A minibinder against a beta-hydroxyacyl-ACP dehydratase subunit

Our target is a beta-hydroxyacyl-[acyl-carrier-protein] dehydratase subunit from Nocardiaceae: MSALNPNLSGRVFPATTYLVGREKIREFARGIRATHPLHHDVAAAQAAGYADVVAPTTFTTVLQQTAVTQLVETPDTGVDPIRVVHGSEKIEQRRPIVGGVDLVTTLTIADVIERGGNAILATHCEIRDSSDELVATVKSTLLVRGCAA

Our starting design is a 73-residue minibinder: GFHLFFSPAYIYPQSEELVGADNVTIEINIDLYEDKDGREVAKVTVKVTVNGKETEDTVEVYDDDDGVVDVDV

The site has two parts. A target strand from Gly87 to Gln93 pairs, backbone to backbone, with the binder's second strand. Beside it lies a largely helical surface, where the target's Ile32, Ala34 and Thr58 meet binder Tyr12, and its His36, Leu38 and His39 meet binder Val19.

Every structure and every effect on binding here is computed, and none is measured. Each trial makes swaps in the binder and is compared with the best design so far, which we call the template.

Trial 1. We begin with Pro8Leu + Asn51Asp. Pro8, in a loop, rests against the target's His86 and Glu89, while Asn51 has no lasting contact. The variant is predicted to preserve affinity. Leu8 keeps His86 but lets go of Glu89, so that contact appears dispensable, and Asp51 stays clear of the target.

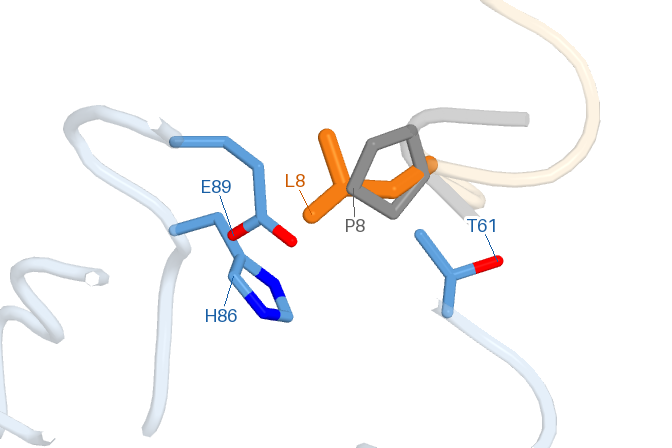
Pro8Leu near the target's Thr61, His86 and Glu89, with the old side chain gray, the new one orange and target residues blue. In every panel, a dashed line is a polar contact in that particular model; a bond that most other predictions lack is treated as absent in the text.

Trial 2. Next comes Ala9Leu + Thr25Lys. Ala9 grazes the helical surface, and Thr25, on the pairing strand, lies against the target's Lys90 and Glu92. All told, the variant is expected to bind about as well as the template. Leu9 has no stable contact. Lys25 keeps both neighbors, and repulsion from Lys90 may be offset by the nearby acid.

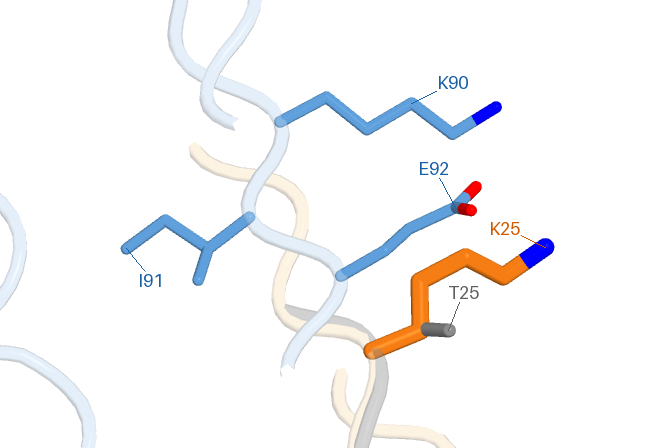
Thr25Lys beside the target's Lys90, Ile91 and Glu92.

Trial 3. Now take Ile11Leu + Ile28Trp. Ile11 brushes the target's Thr58, and Ile28 makes a backbone hydrogen bond with its Glu89. The variant shows essentially unchanged binding in the model. Leu11 drifts away, while Trp28 keeps the bond and reaches the target's Thr58, Glu89 and Ile91. There seems to be room for a large ring, with no evident reward.

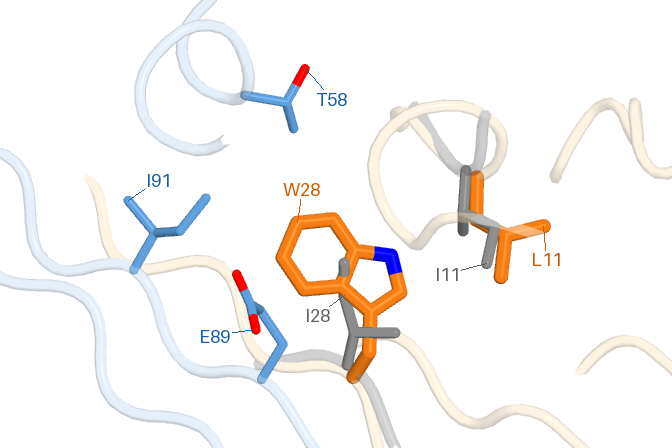
Ile28Trp and Ile11Leu with the target's Thr58, Glu89 and Ile91.

Trial 4. The swaps are Val19Phe + Ala21Tyr. Val19 sits on the target's His36, Leu38 and His39, and Ala21 skims its Pro96. The variant is predicted to lower affinity. Phe19 loses Leu38, Tyr21 adds nothing, and binder Tyr12 comes off the target's Thr58. The ring at 19 may fit this patch poorly, though either swap could be responsible.

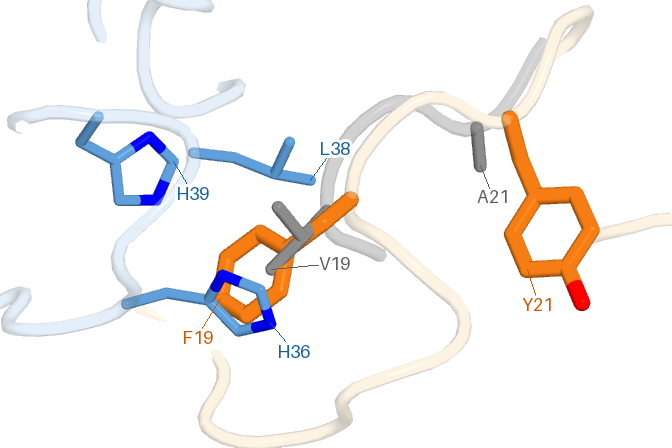
Val19Phe and Ala21Tyr, shown with the target's His36, Leu38 and His39.

Trial 5. Here we have Gln14Lys + Val24Pro. Gln14 lightly touches the target's Ile32 and Arg33, while Val24 leans on its Thr57 and pairs with its Gln93. Overall, the modelled variant binds more weakly. Lys14 makes no lasting contact. Pro24 still bonds to Gln93 but leaves Thr57, and binder Asn23 loses its backbone bond to the target's Arg94. Proline lacks an amide hydrogen and restricts the backbone, so it may distort this end of the strand.

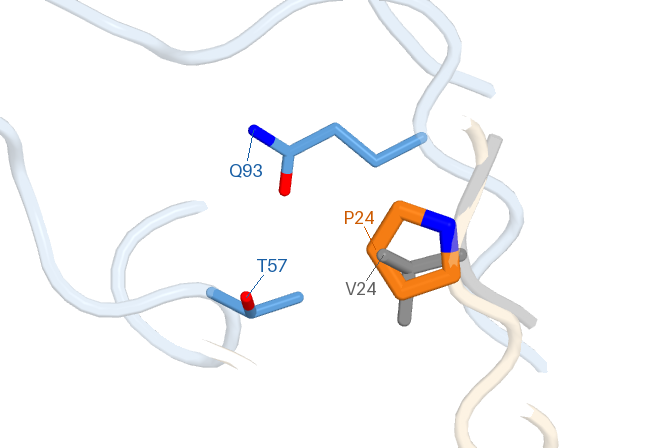
Val24Pro with the target's Thr57 and Gln93.

Trial 6. We turn to Tyr12His + Glu16Pro. Tyr12, on the first strand, covers the target's Ile32, Ala34, Pro56 and Thr58, and Glu16 just reaches its His36. The variant shows better predicted binding and becomes the template, carrying both swaps forward. His12 keeps Ile32 and Ala34 and hydrogen-bonds to the Ile32 backbone, while Pro16 sits off the target. Binder Pro13 now meets the target's Thr58, binder Ser7 bonds to its Gln65, and binder Asp70 forms a salt bridge with its Arg33. A compact polar ring plausibly suits an exposed backbone, although the proline could also help by stiffening its loop.

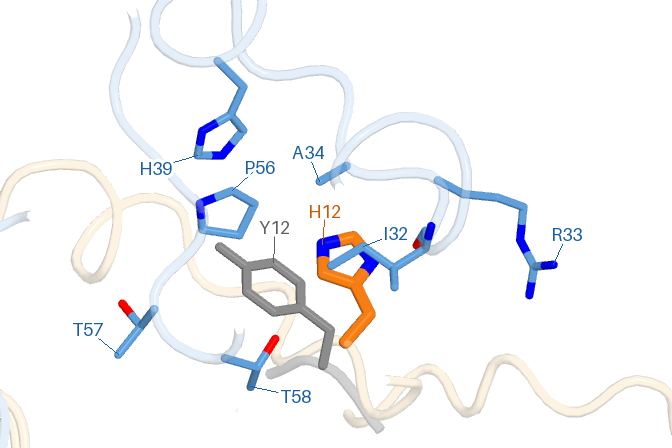
Tyr12His among the target's Ile32, Arg33, Ala34, His39, Pro56, Thr57 and Thr58.

Trial 7. Consider Tyr10Leu + Ile11Glu. Tyr10 grazes the target's Ile32, and in this template the Ile11 backbone bonds to its Thr58. The variant is predicted to lower affinity sharply. Both new residues only brush Ile32, the Thr58 bond is gone, and binder Ser7 and Pro8 lose their contacts. Replacing a hydrophobic side chain with a charged one may unsettle this whole segment, but so might losing the tyrosine.

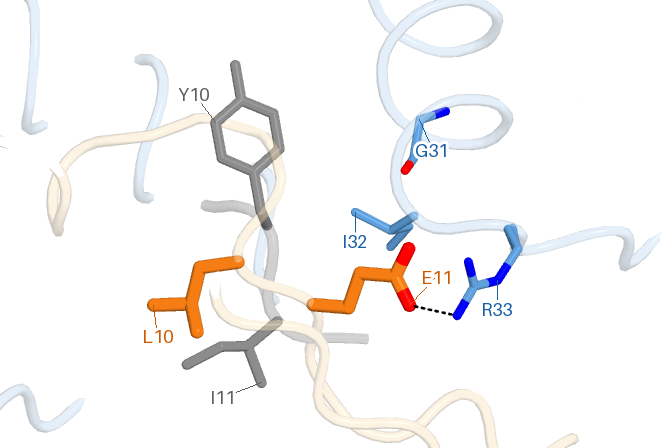
Ile11Glu and Tyr10Leu near the target's Gly31, Ile32 and Arg33.

Trial 8. The next pair is Ala21Trp + Ile30Leu. Ala21 is at the fringe, by the target's Pro96, and Ile30 pairs with its Gly87. Taken together, the variant is expected to bind far more weakly. Leu30 still pairs and Trp21 scarcely touches the target, yet binder Ser7 and His12 lose their hydrogen bonds. The contacts at the swapped positions do not explain so large a drop.

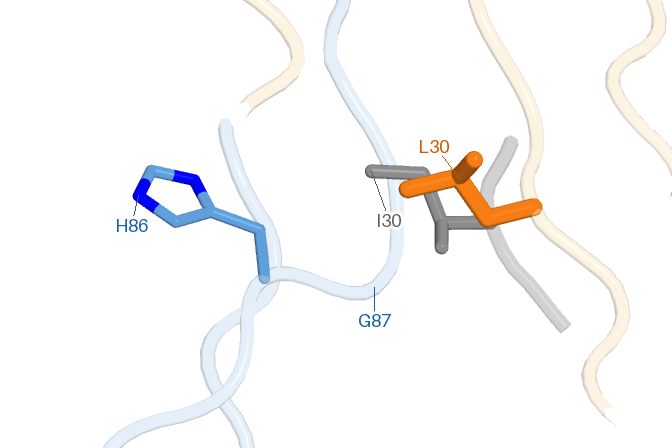
Ile30Leu beside the target's His86 and Gly87.

Trial 9. Now we try Val19Met + Asn23Gln. Val19 occupies the target's His36, Leu38 and His39 patch, and Asn23 makes backbone bonds with its Gln93 and Arg94. The variant shows much poorer computed binding. Met19 retains all three partners, but Gln23 loses both bonds, and binder Pro13 leaves the target's Thr58. Fraying at the start of the pairing strand is a likely cause, though methionine is not cleared.

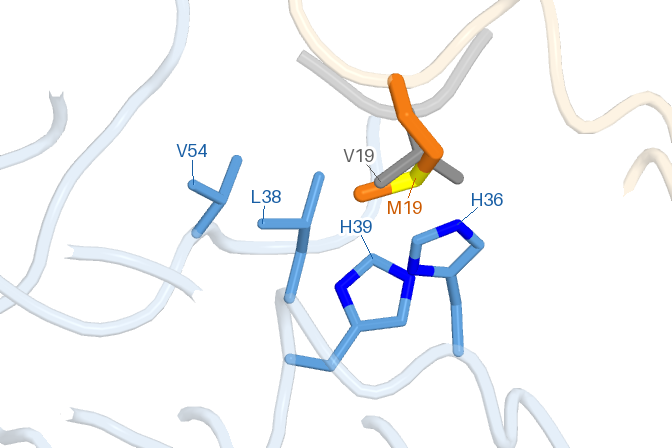
Val19Met with the target's His36, Leu38, His39 and Val54.

Trial 10. This trial is Gly1Ala + His12Phe. Gly1 has no settled contact, while His12 bonds to the target's Ile32 backbone and packs against Ile32 and Ala34. The variant is predicted to reduce affinity. Ala1 stays off the target, and Phe12 touches Ile32 and Thr58 but gives up Ala34 and the bond. A phenyl ring cannot donate a hydrogen bond, which may be the cost.

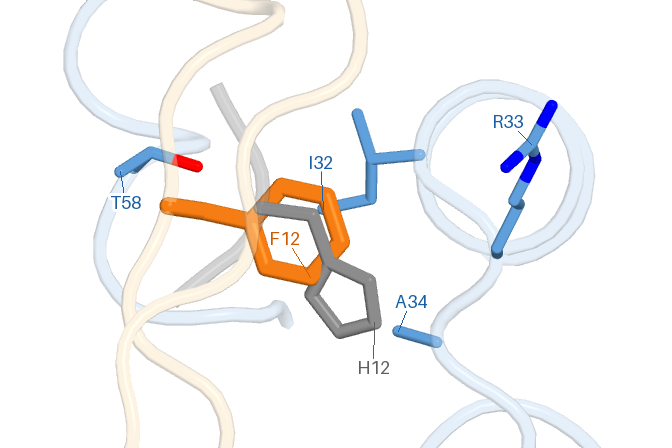
His12Phe with the target's Ile32, Arg33, Ala34 and Thr58.

Trial 11. Next is His12Val + Val19Ile, changing the residue on the target's Ile32 and Ala34 and the one on its His36, Leu38 and His39. All told, the variant binds more weakly in the model. Ile19 keeps its three partners, but Val12 touches only the target's Thr58. Suspicion falls on valine, which is short and has no polar group to offer the Ile32 backbone.

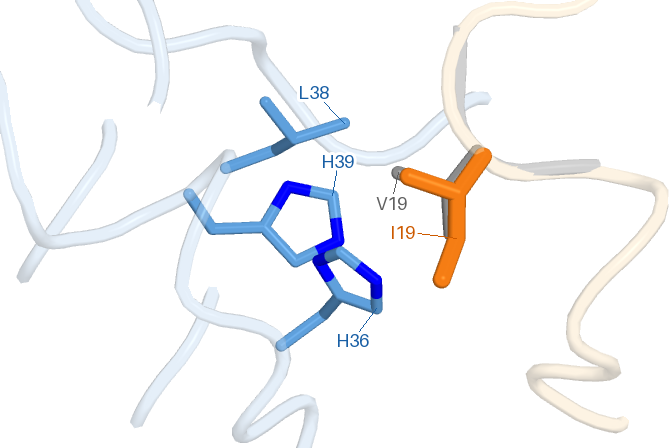
Val19Ile against the target's His36, Leu38 and His39.

Trial 12. Now take Val19Ile + Thr25Ile. Val19 has the same three partners, and Thr25 lies across the target's Lys90 and Glu92. The variant shows about the same predicted binding. Both isoleucines keep those contacts, as one might expect when branched side chains replace branched ones. This strengthens the case against Val12 in the previous trial.

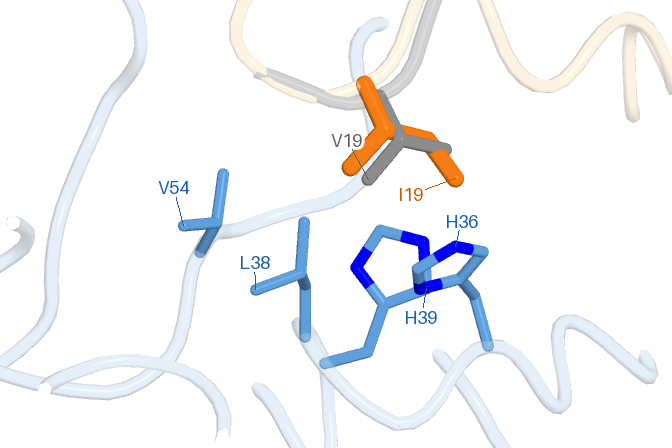
Val19Ile with the target's His36, Leu38, His39 and Val54.

Trial 13. We move to Phe2Tyr + Pro13Tyr. In this template Phe2 rests on the target's Val68, Val72 and Val84, and Pro13 on its Thr58. The variant is predicted to leave affinity about where it was. Both tyrosines keep these partners, Tyr2 adds the target's Pro81, and binder Pro8 and Ala9 reach its Thr61. His12 loses its hydrogen bond, so either the gains compensate or that bond is not essential.

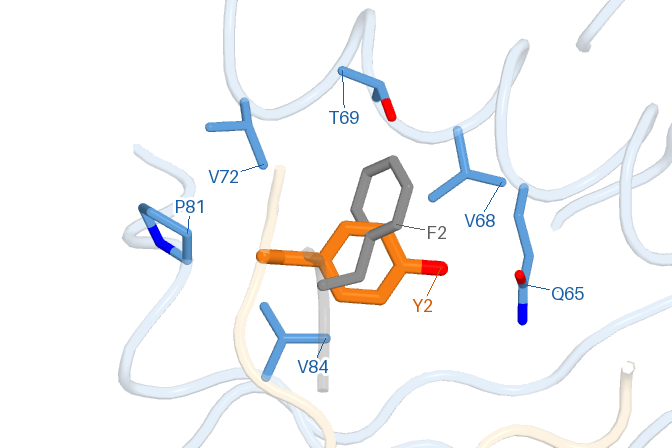
Phe2Tyr near the target's Gln65, Val68, Thr69, Val72, Pro81 and Val84.

Trial 14. The swaps are Phe2Met + His12Arg. Phe2 covers those three target valines, and His12 bonds to the target's Ile32 backbone. On balance, the variant is expected to bind much as the template does. Met2 lets go of the target, suggesting that the valine patch matters little. Arg12 bonds to the backbones of the target's Ile32 and Arg33, so another donor seems able to serve, even beside a like charge.

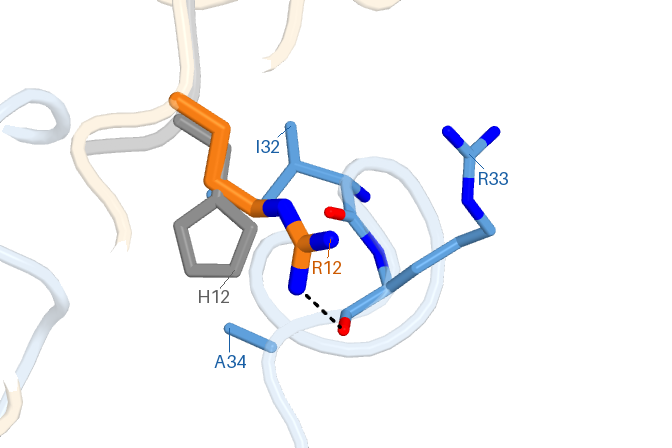
His12Arg with the target's Ile32, Arg33 and Ala34.

Trial 15. Here we have Phe6Val + Leu32Tyr. Phe6 brushes the target's His86, and Leu32, further along the pairing strand, touches its Val85. The variant shows better computed binding, and both swaps enter the template. Val6 still only brushes His86, while Tyr32 stays on Val85 and binder Phe5 joins it. Two rings may cover this hydrophobic side chain more fully, though we cannot divide the credit between the swaps. Binder Ser7 loses its bond to the target's Gln65, which therefore looks dispensable.

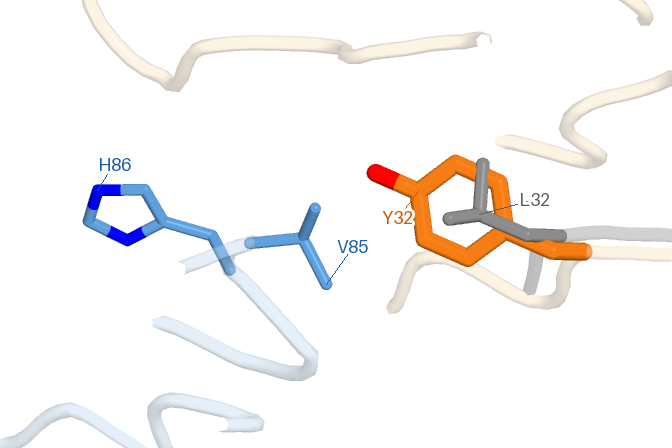
Leu32Tyr beside the target's Val85 and His86.

Trial 16. Consider Tyr32Ser + Asp70Phe. Tyr32 lies on the target's Val85, and Asp70 forms the salt bridge with its Arg33. The variant is predicted to lower affinity. Ser32 loses touch, Phe70 packs against the target's Ile32 and Arg33, and binder His12 shifts its bond to the target's Thr58. Losing either the hydrophobic cover or the charge pair could account for the decline.

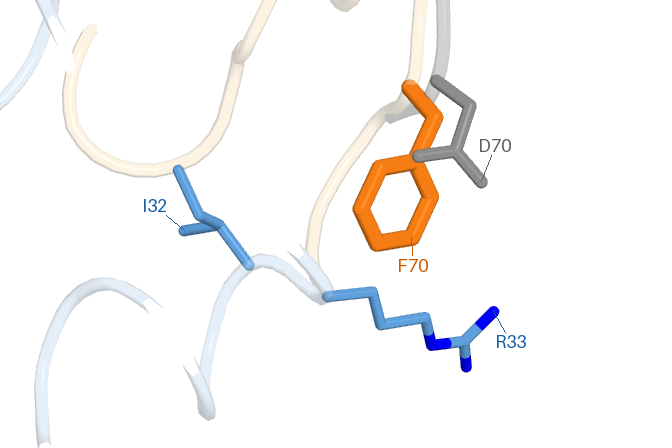
Asp70Phe with the target's Ile32 and Arg33.

Trial 17. Next comes Ser7His + Asn29Asp. Ser7 now has no stable contact, and Asn29 skims the target's Gly87 and Ser88. All told, modelled binding is about the same. His7 grazes the target's Gln65 and His86, and Asp29 sits much as asparagine did, so both are probably too peripheral to matter.

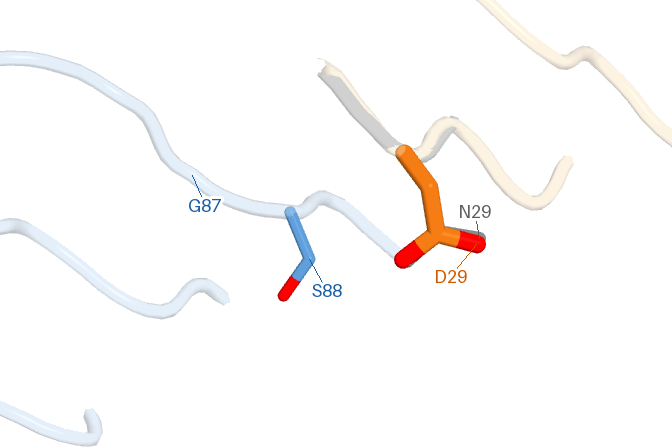
Asn29Asp beside the target's Gly87 and Ser88.

Trial 18. We take Val19Ile + Glu54Val. Val19 remains on the target's His36, Leu38 and His39, while Glu54 is away from the interface. The variant shows essentially unchanged predicted binding. Ile19 keeps all three partners and Val54 finds none, so the patch again appears to accept an extra carbon without benefit.

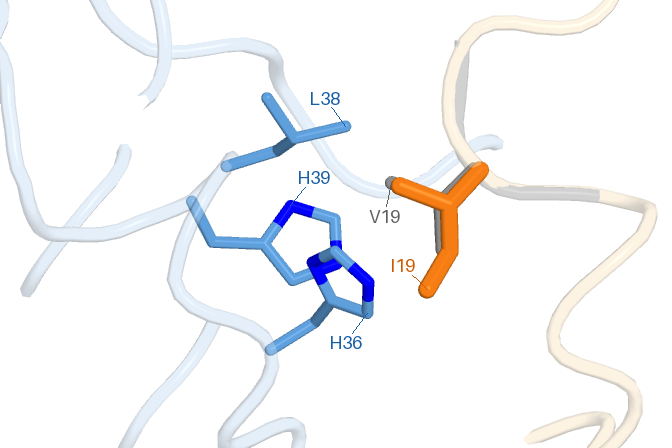
Val19Ile on the target's His36, Leu38 and His39.

The best design overall is the template from trial 15, carrying Phe6Val + Tyr12His + Glu16Pro + Leu32Tyr. Its interface is modelled with confidence, and it is predicted to bind far better than the start.

Its sequence is: GFHLFVSPAYIHPQSPELVGADNVTIEINIDYYEDKDGREVAKVTVKVTVNGKETEDTVEVYDDDDGVVDVDV

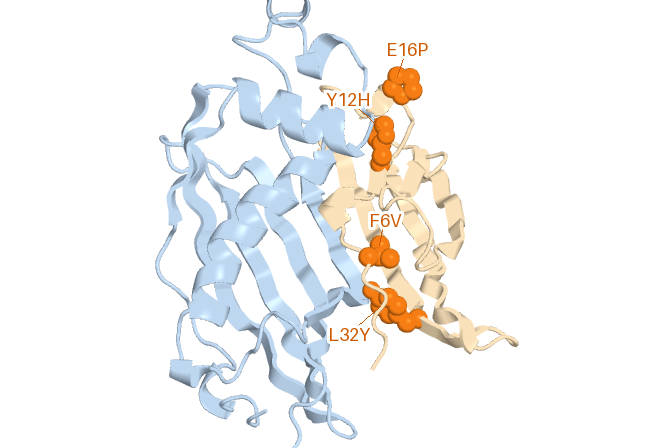
The whole final complex, with the target pale blue, the binder pale orange and the side chains that differ from the start as orange spheres.

So what does this target want? The predictions favor an intact binder strand, from Asn23 to Ile30, paired with the target's Gly87 to Arg94, with hydrophobic side chains at 24 and 26 against its Thr57. Binder positions 25, 28 and 29 tolerate some variety. At binder position 12 they favor a donor that reaches the target's Ile32 backbone, such as histidine or arginine, and at 19 a branched valine or isoleucine against its His36, Leu38 and His39. They also favor aromatic cover for the target's Val85, from binder Phe5 and Tyr32, and acids for its Arg33, supplied by binder Asp66 and Asp70.

Because the swaps come in pairs, the cautions are tentative. The predictions argue against proline at binder position 24, glutamine at 23, glutamate at 11, large rings at 21, phenylalanine or valine at 12, and giving up Tyr32 and Asp70 together.